Substitutions in a minibinder directed at a barstar domain-containing protein

The target was a protein containing a barstar (barnase inhibitor) domain, with this sequence: MSTGVSGMIECGPGARLRGPDDDDSRWQGAIDLFLLNNGNAYDALACLFGVRDSYGFEPLAEGRGLPQDTSDAVRADFDADGGPRDVHGTTWIAWAELAAADWQATDRSGTWSRESVAGDGPLWYPEPGVGRGGRNALGAGRSVMRTLSGLHGPENVRLVVWFH

The site was largely helical and nonpolar, bordered by strands and by loops carrying charged side chains. The starting design was a 66-residue minibinder: QSMVDKMKENFDFMPENSESTRIAVRAIFDYDGLPKDSKEEIQELISKLENKKAKEILEKLVKEAN

Computed backbone of the complex, before any changes:
């Protein structure tokens, strides 16, 4: 059985680039994780959030479930994946928290930094031959969240993930 | 610091000549609707960008939105 990870980047209120008719008081689904990494980032996302983490990193934001105020888009995708019956490890992290994480922290062995396993790196999609030595959990995801945080504020951009 | 300067800094950080950069720039453009409320700022951003891939992508997206 293959394993997978799904999720979405959500943005909160206050985006000056949104249209005047948008409901600025609610979180909105912005970018499906599939568009950023084509689902090929299980190991690295798992190591960030302590889900079957073979490296042994101290987890970030472990096991928070869906945000109470999650967007309709996230709710729909989560339910389409079968919700709590069929997924595990559901959590979320704000960009402010992810950016403040100790990316130089090492795994249990002392060999790998969090940055080396789960940081931004070269394209994995659709780039053939992306090396096995570094898995890029977020691909462009951390860079995308950073960019969106410049528009929305660092507490108003978050990654929501769940594991299959 | 202006929104344009913040966006420039972040886009310049993205890997050049990568598909992830193309996907990310398009996703940000589509989500925030940059042309609707920020045409002058988008042009300023494009003029200031040092990341040639992001500049190329944004120029194309702005043209397509017209």
């Amino acid at each position: 059985m293959s394993t997978g990870v799904s999720g979405m980047i959500e943005c909160g209120p206050g985006a000056r680039l949104r249209g005047p008719d948008d409901d600025d008081s609610r979180w909105q689904g912005a970018i499906d994780l599939f568009l950023l990494n084509n689902g090929n980032a299980y190991d690295a996302l798992a190591c960030l959030f302590g889900v079957r983490d073979s490296y042994g990193f101290e987890p970030l934001a472990e096991g928070r479930g869906l945000p109470q105020d999650t967007s309709d888009a996230v709710r729909a995708d989560f339910d389409a994946d079968g919700g709590p019956r069929d997924v595990h490890g559901t959590t979320w992290i704000a960009w402010a928290e992810l950016a403040a994480a100790d990316w130089q922290a090492t795994d249990r062995s002392g060999t790998w930094s969090r940055e080396s396993v789960a940081g931004d790196g070269p394209l994995w999609y659709p780039e053939p031959g992306v090396g096995r030595g570094g898995r890029n959990a977020l691909g462009a995801g951390r860079s995308v969240m950073r960019t969106l945080s410049g528009l929305h504020g660092p507490e108003n951009v978050r990654l929501v993930v769940w594991f299959h | 610091q202006s929104m344009v300067d913040k966006m420039k800094e972040n886009f310049d950080f993205m890997p050049e000549n990568s598909e992830s950069t193309r996907i990310a720039v398009r996703a940000i453009f589509d989500y925030d609707g940059l042309p609707k409320d920020s045409k002058e700022e988008i042009q300023e951003l494009i003029s200031k960008l040092e990341n040639k891939k992001a500049k190329e992508i944004l120029e194309k997206l702005v043209k397509e939105a017209n």

On the target, the site included a helical stretch from Gly139 to His152, helical Leu35 and Leu36, strand residues Cys11, Ala30 and Ile31, and loop residues Leu17, Arg18 and Asp120. All structures and binding effects were computed, and none was measured experimentally. Each candidate was made from, and compared with, the best design up to that point, called the template.

The first candidate changed Glu19 to Met and Tyr31 to Leu, both in the binder's second helix and neither in steady contact with the target. Predicted binding was weaker. No reliable bound arrangement emerged, so the contacts offered no explanation, and the starting design remained the template.

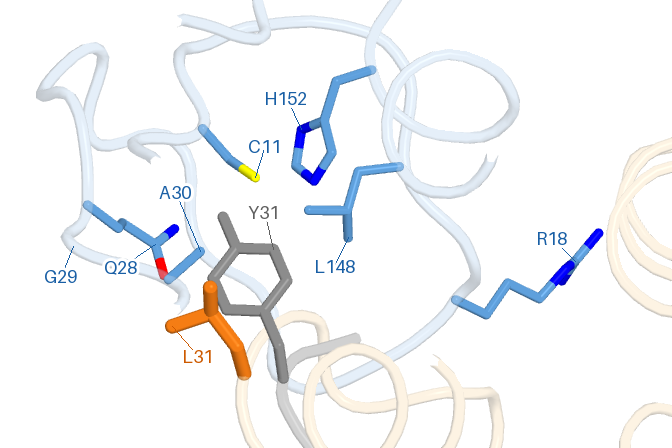
Tyr31 to Leu near target Cys11, Ala30, Leu148 and His152, with the old side chain in gray, the new one in orange and target residues in blue. Each close-up shows one of several predicted models, with close polar atoms joined by dashes; some don't hold up in repeat predictions, and the text doesn't count them.

The next combined Met14 to Asp, in the loop after the first helix, with Ile23 to Asn and Leu34 to Met in the second helix. None of the original residues touched the target consistently. The modelled interaction got weaker, and the binder's placement was uncertain. Making two nonpolar side chains polar may have removed useful packing surface, although the substitutions were not tested separately.

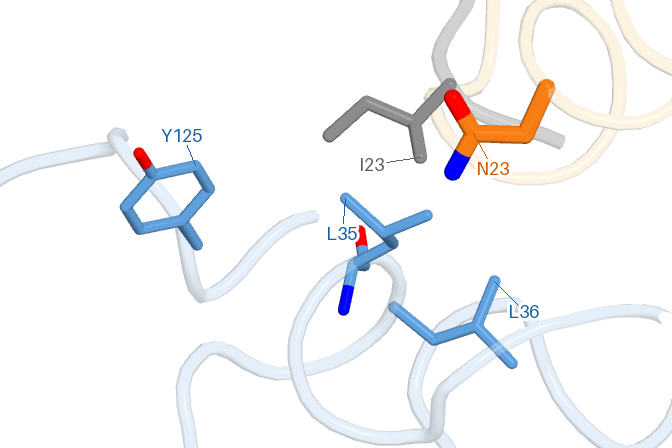
Ile23 to Asn, overlaid on the template's pose, with target Leu35, Leu36 and Tyr125.

In the first helix, Met7 to Leu replaced a side chain that had no stable target partner. This weakened predicted binding and was not retained. The candidate had no dependable pose from which to infer a cause.

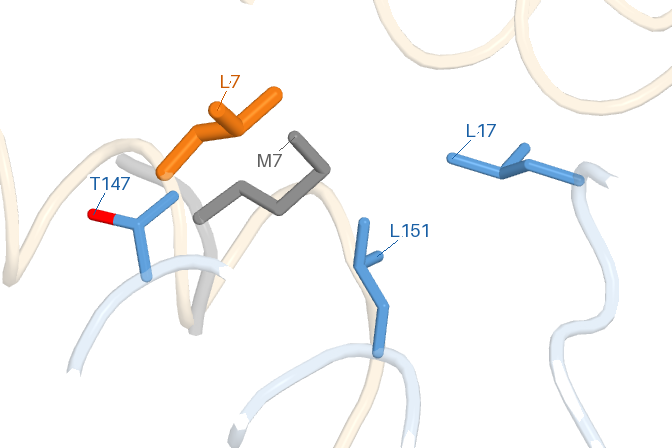
Met7 to Leu, shown in the template's pose beside target Leu17, Thr147 and Leu151.

Ile28 to Leu altered a second-helix residue that only grazed target Val144. Predicted binding was essentially unchanged, and the template was kept. The binder shifted, bringing Leu28 against target Leu123 and Trp124 and its Tyr31 against target Gly139. The new nonpolar contacts apparently offered no net advantage over the earlier arrangement.

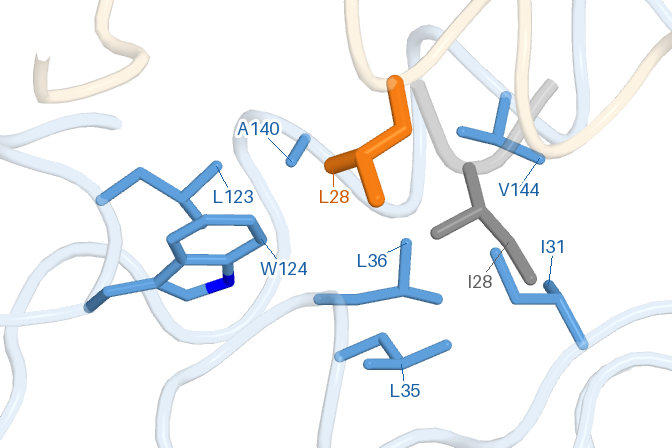
Ile28 to Leu among target Leu123, Trp124 and Val144, with the template superimposed on the candidate's pose.

The neighbouring substitution, Ala27 to Arg, fell at a position without a persistent target contact. The result was a weaker modelled interaction with no well-defined pose. A long, charged side chain may have been difficult to accommodate in place of a methyl group.

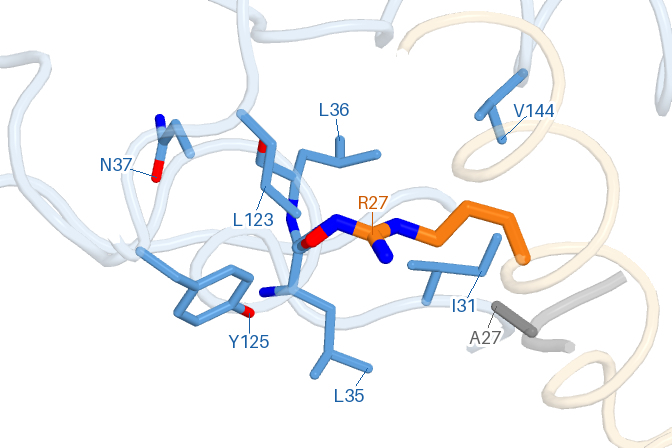
Ala27 to Arg with target Ile31, Leu35, Leu36 and Val144.

Met14 to Ile revisited the binder loop, where the methionine made no regular contact with the target. Binding was predicted to be weaker, and the complex could not be modelled with confidence. Since isoleucine is also nonpolar, its branching or shorter reach may have mattered.

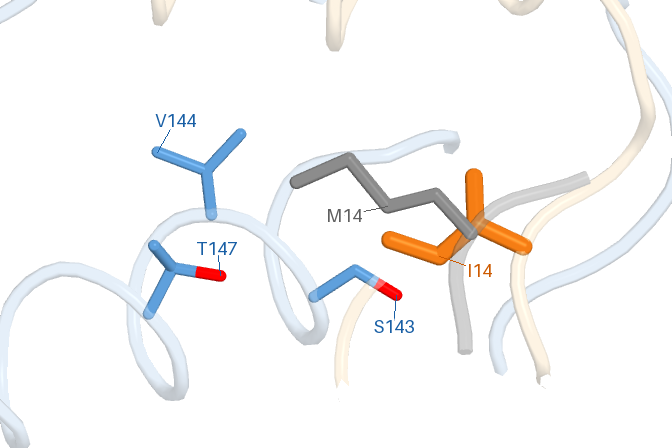
Met14 to Ile, overlaid on the template's pose, near target Ser143, Val144 and Thr147.

Tyr31 to Trp enlarged an aromatic side chain that had no settled partner on the target. The modelled interaction weakened, leaving the starting design as the template. Without a reliable pose, the structural reason remained unclear.

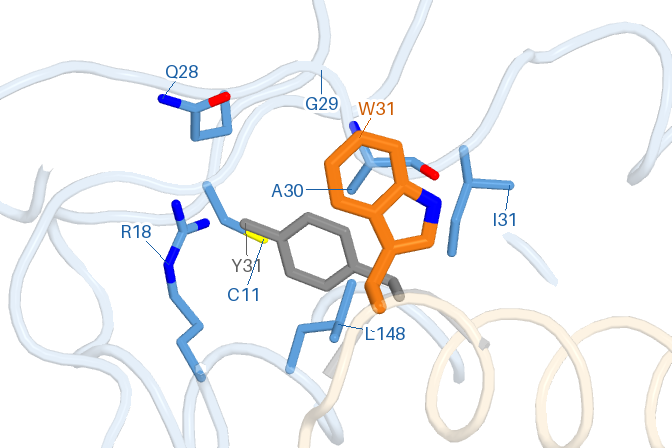
Tyr31 to Trp, placed in the template's pose, with target Cys11, Ala30, Ile31 and Leu148.

Another candidate paired Phe13 to Lys in the first helix with Asp32 to Val in the second. Neither original residue engaged the target steadily. Predicted binding was much stronger, and this candidate became the template. In a shifted pose, Lys13 lay against target Arg146 despite their like charges, while Val32 lightly touched target Leu17, Arg18 and Leu151. Binder Asn10 gained a backbone hydrogen bond to target Arg146, and binder Ile23 settled against target Leu36 and Ala140. Removing a carboxylate may have let the second helix approach the target's leucines more easily, but neither substitution could be credited alone.

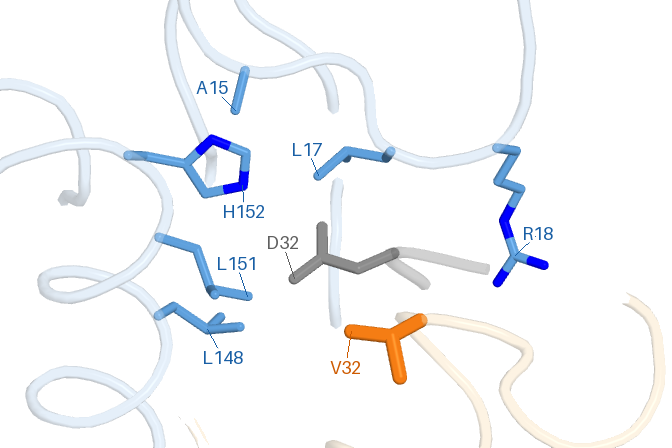
Asp32 to Val beside target Leu17, Arg18, Leu148 and Leu151.

On this template, Lys13 to Arg changed the residue resting against target Arg146 while preserving its charge. The candidate showed weaker predicted binding and was set aside. It adopted a different pose, with Arg13 against target Met8 and Ala73. The larger guanidinium group may have fitted less well than lysine beside the target arginine.

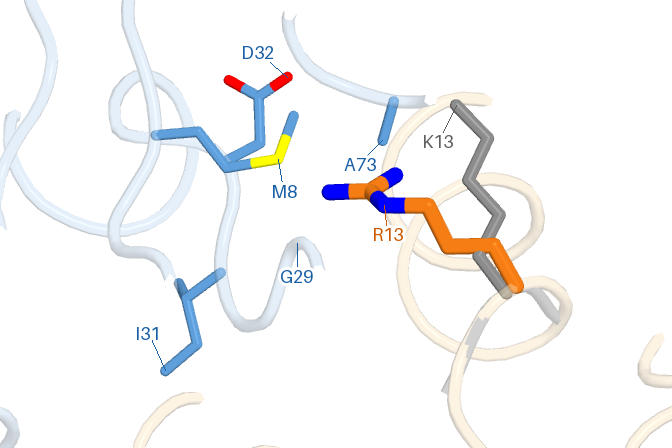
Lys13 to Arg near target Met8 and Ala73, with the template superimposed on the candidate's pose.

Ser18 to Gln and Ser20 to Phe were introduced together. Ser18, in the loop, had no consistent contact, whereas Ser20, early in the second helix, sat against target Ala140. The modelled interaction got much weaker, and no credible pose remained. A phenyl ring probably needed more room than this close approach allowed, though Gln18 could also have contributed.

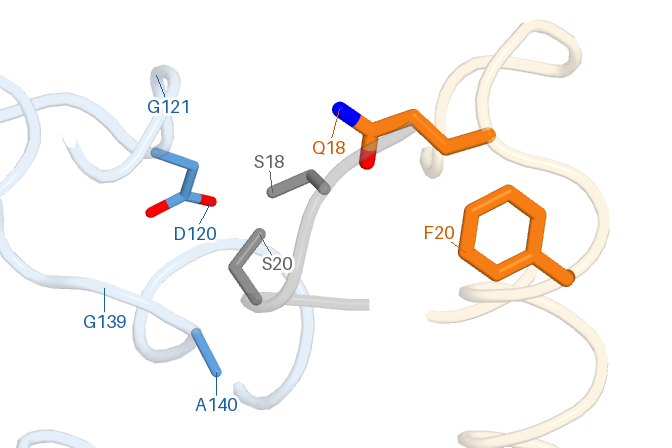
Ser20 to Phe and Ser18 to Gln, overlaid on the template's pose, with target Asp120, Gly121, Gly139 and Ala140.

The following candidate carried Lys13 to Glu and Tyr31 to Glu. In the template, Lys13 adjoined target Arg146, while Tyr31 nestled among target Cys11, Leu17, Ala30, Ile31 and Leu148 and hydrogen-bonded to target His152. Predicted binding was far weaker, with the binder no longer reliably placed. Glu13 could in principle have paired with the arginine, but any benefit was probably outweighed by replacing a well-packed ring with a charge in nonpolar surroundings.

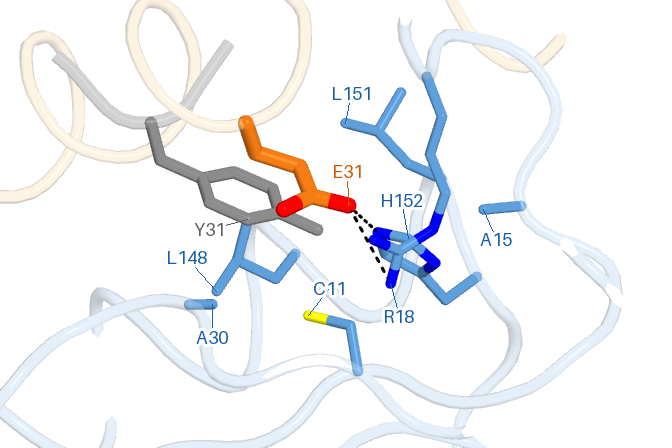
Tyr31 to Glu with target Cys11, Ala30, Leu148 and His152.

Met7 to Leu, Asn10 to Gly and Tyr31 to Glu were then combined. Met7 had brushed target Leu151, Asn10 had hydrogen-bonded to target Arg146 and touched target Thr147, and Tyr31 had occupied the nonpolar patch just described. This combination greatly weakened the modelled interaction and left the pose unresolved. Glu31, shared with the preceding candidate, was a plausible cause, although it was never tested alone.

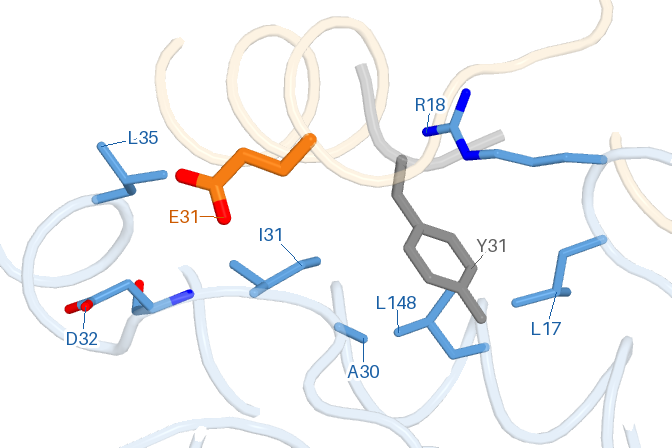
Tyr31 to Glu, shown in the template's pose near target Leu17, Ala30, Ile31 and Leu148.

Met7 to Leu was also made by itself on this template, where the methionine only just reached target Leu151. Predicted binding was stronger, and the substitution was carried forward. Leu7 made fuller contact with target Leu151, consistent with a better fit between nonpolar side chains. The same substitution had been unfavorable in the starting design, suggesting that its value depended on the shifted pose.

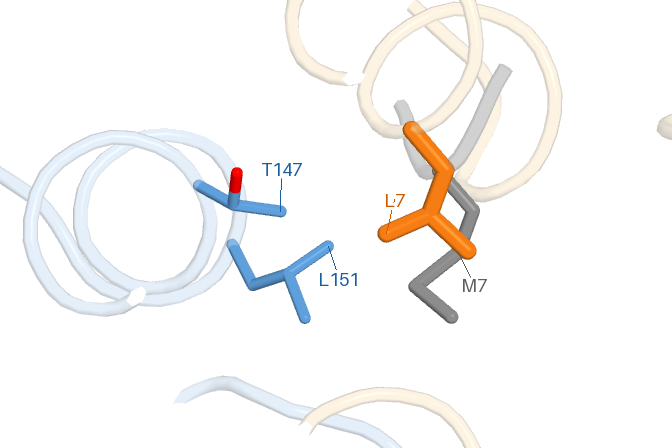
Met7 to Leu beside target Thr147 and Leu151.

The next candidate contained Phe11 to Tyr, Asn17 to Met and Ile28 to Thr. Phe11, in the first helix, had rested on target Thr147, and Ile28 on target Val144 and Thr147, while loop residue Asn17 had no steady partner. A much weaker modelled interaction resulted, without a trustworthy pose. New hydroxyl groups at two packing positions may have been costly to bury, and threonine also offered less nonpolar surface than isoleucine.

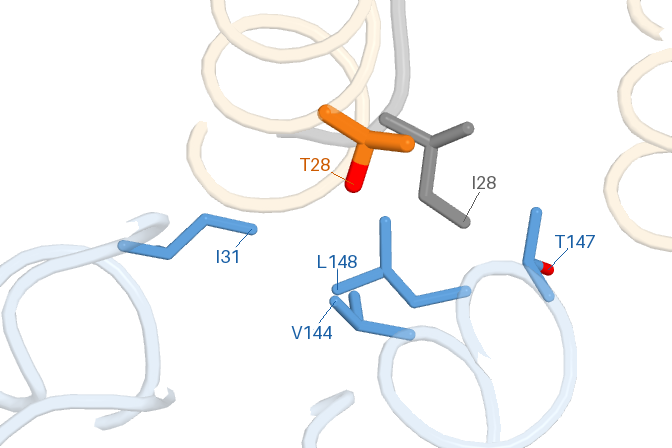
Ile28 to Thr with target Ile31, Val144, Thr147 and Leu148.

Ala24 to Arg was paired with Lys36 to Ser. Ala24, in the second helix, had skimmed target Ala140, Ser143 and Val144, and Lys36, in the following loop, had no stable contact. Predicted binding weakened sharply. The binder took a different pose, in which Arg24 lay against target Ala30 and hydrogen-bonded to target Gln28 and the backbone of target Gly29. Arginine was probably too large for the space against the target helix, and its new bonds did not appear to compensate.

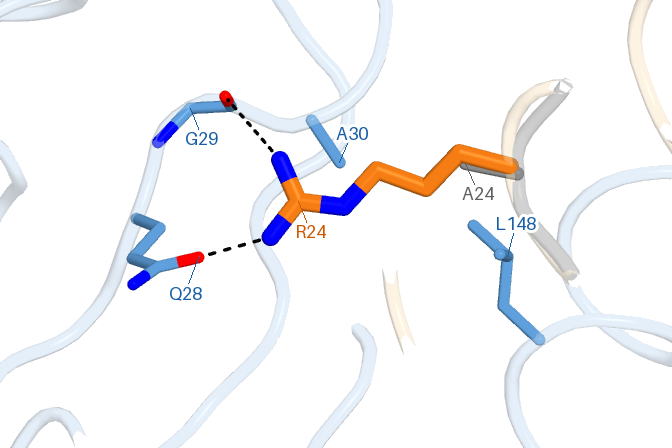
Ala24 to Arg near target Gln28, Gly29 and Ala30, with the template superimposed on the candidate's pose.

A further candidate combined Asn10 to Gly, Ile28 to Leu and Asp37 to Leu. Asn10 had contacted target Arg146 and Thr147, hydrogen-bonding to the former, and Ile28 had lain against target Val144 and Thr147. Loop residue Asp37 had no lasting contact. The modelled interaction got stronger, and all three substitutions entered the template.

Leu28 kept the isoleucine's partners and also reached target Leu148. Gly10 gave up the hydrogen bonds and only grazed target Thr147, while Leu37 found no steady partner. Elsewhere, binder Met3 met target Leu17, binder Lys36 met target Arg18, and the charge of binder Lys13 no longer lay close to that of target Arg146. Broader packing and reduced repulsion may together have outweighed the lost hydrogen bonds, but the individual contributions were not resolved.

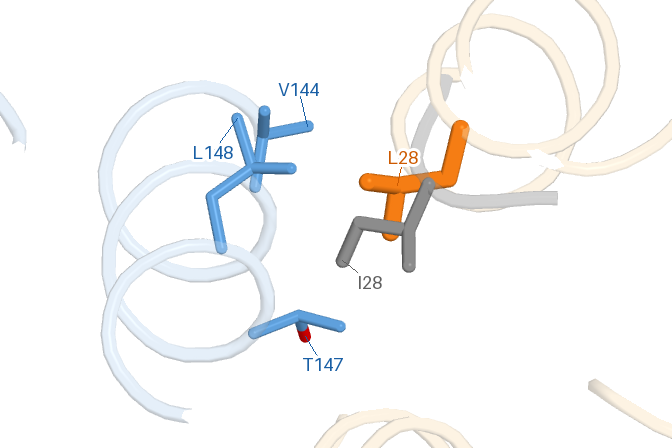
Ile28 to Leu beside target Val144, Thr147 and Leu148.

Val32 to Tyr enlarged a side chain in marginal contact with target Leu148 and Leu151. Predicted binding stayed about the same, so valine was kept. Tyr32 packed against target Leu17, Leu148 and Leu151 and hydrogen-bonded to target His152. These added contacts did not explain the lack of change.

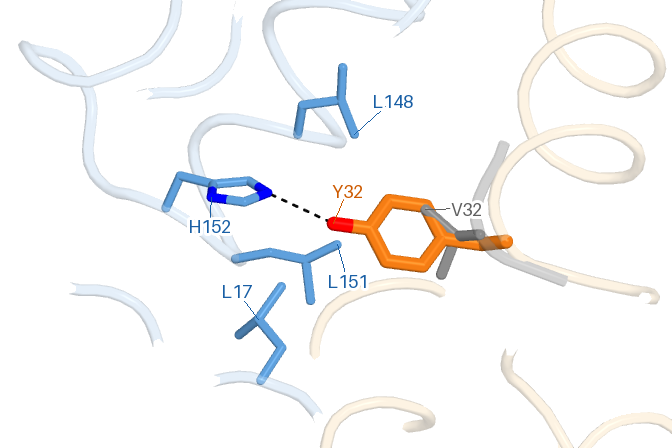
Val32 to Tyr with target Leu17, Leu148, Leu151 and His152.

Gly10 to Tyr was combined with Tyr31 to Leu. Gly10 had scarcely touched target Thr147, whereas Tyr31 had sat among target Cys11, Ala30, Ile31 and Leu148. The candidate was predicted to bind much more weakly. Tyr10 covered target Arg146, Thr147 and Gly150, and binder Lys36 gained a hydrogen bond to the backbone of target Arg16. However, Leu31 reached only target Ala30 and Ile31, and binder Met3 lost contact with target Leu17. Incomplete filling of the nonpolar patch was a likely cause, though the bulk of Tyr10 may also have interfered.

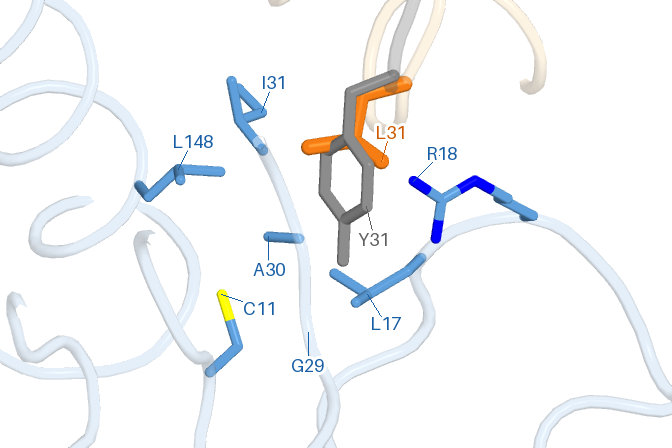
Tyr31 to Leu among target Cys11, Ala30, Ile31 and Leu148.

Lys36 to Arg altered the loop residue lying against target Leu17 and Arg18. There was no appreciable change in the modelled interaction, and the template stood. Arg36 kept both contacts and hydrogen-bonded to the backbone of target Leu17, while binder Val32 moved against target Leu151. Repulsion between Arg36 and the nearby target Arg18 may have offset these gains.

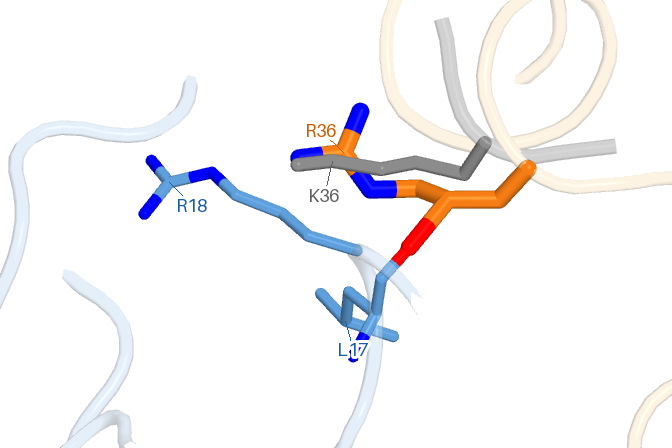
Lys36 to Arg beside target Leu17 and Arg18.

The best design overall carried Met7 to Leu, Asn10 to Gly, Phe13 to Lys, Ile28 to Leu, Asp32 to Val and Asp37 to Leu. Its predicted binding was much stronger than that of the starting design, and its interface was modelled with confidence. Its sequence was: QSMVDKLKEGFDKMPENSESTRIAVRALFDYVGLPKLSKEEIQELISKLENKKAKEILEKLVKEAN

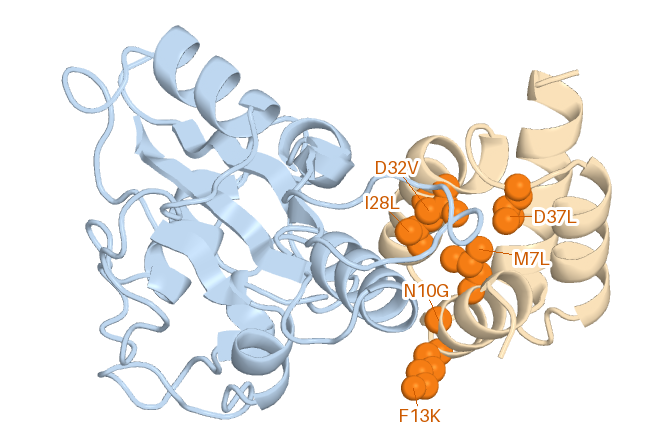
The whole final complex, with the target in pale blue, the binder in pale orange and side chains that differ from the starting design as orange spheres.

Taken together, the predictions favored a binder presenting a mostly nonpolar face from two helices. Its central residues were Tyr31, whose ring spanned target Cys11, Ala30, Ile31 and Leu148, and Leu28, against target Val144, Thr147 and Leu148. Binder Leu7, Phe11 and Ile23 extended this packing to target Leu151, Thr147 and Leu36, respectively. Small side chains appeared to suit binder positions 20 and 24, near target Ala140, and position 27, near target Ile31. At the edge, binder Ser18 and Ser20 hydrogen-bonded to target Asp120. Lysine was preferred to arginine at binder position 13, whereas position 32 accepted valine or tyrosine and position 36 either lysine or arginine.

The predictions disfavored candidates with a charged or smaller residue at binder position 31, polar substitutions at positions 11, 23 and 28, or bulk at positions 20, 24 and 27, although much of this evidence came from combined substitutions. Added hydrogen bonds did not by themselves signal stronger predicted binding, which appeared to depend more on a close nonpolar fit.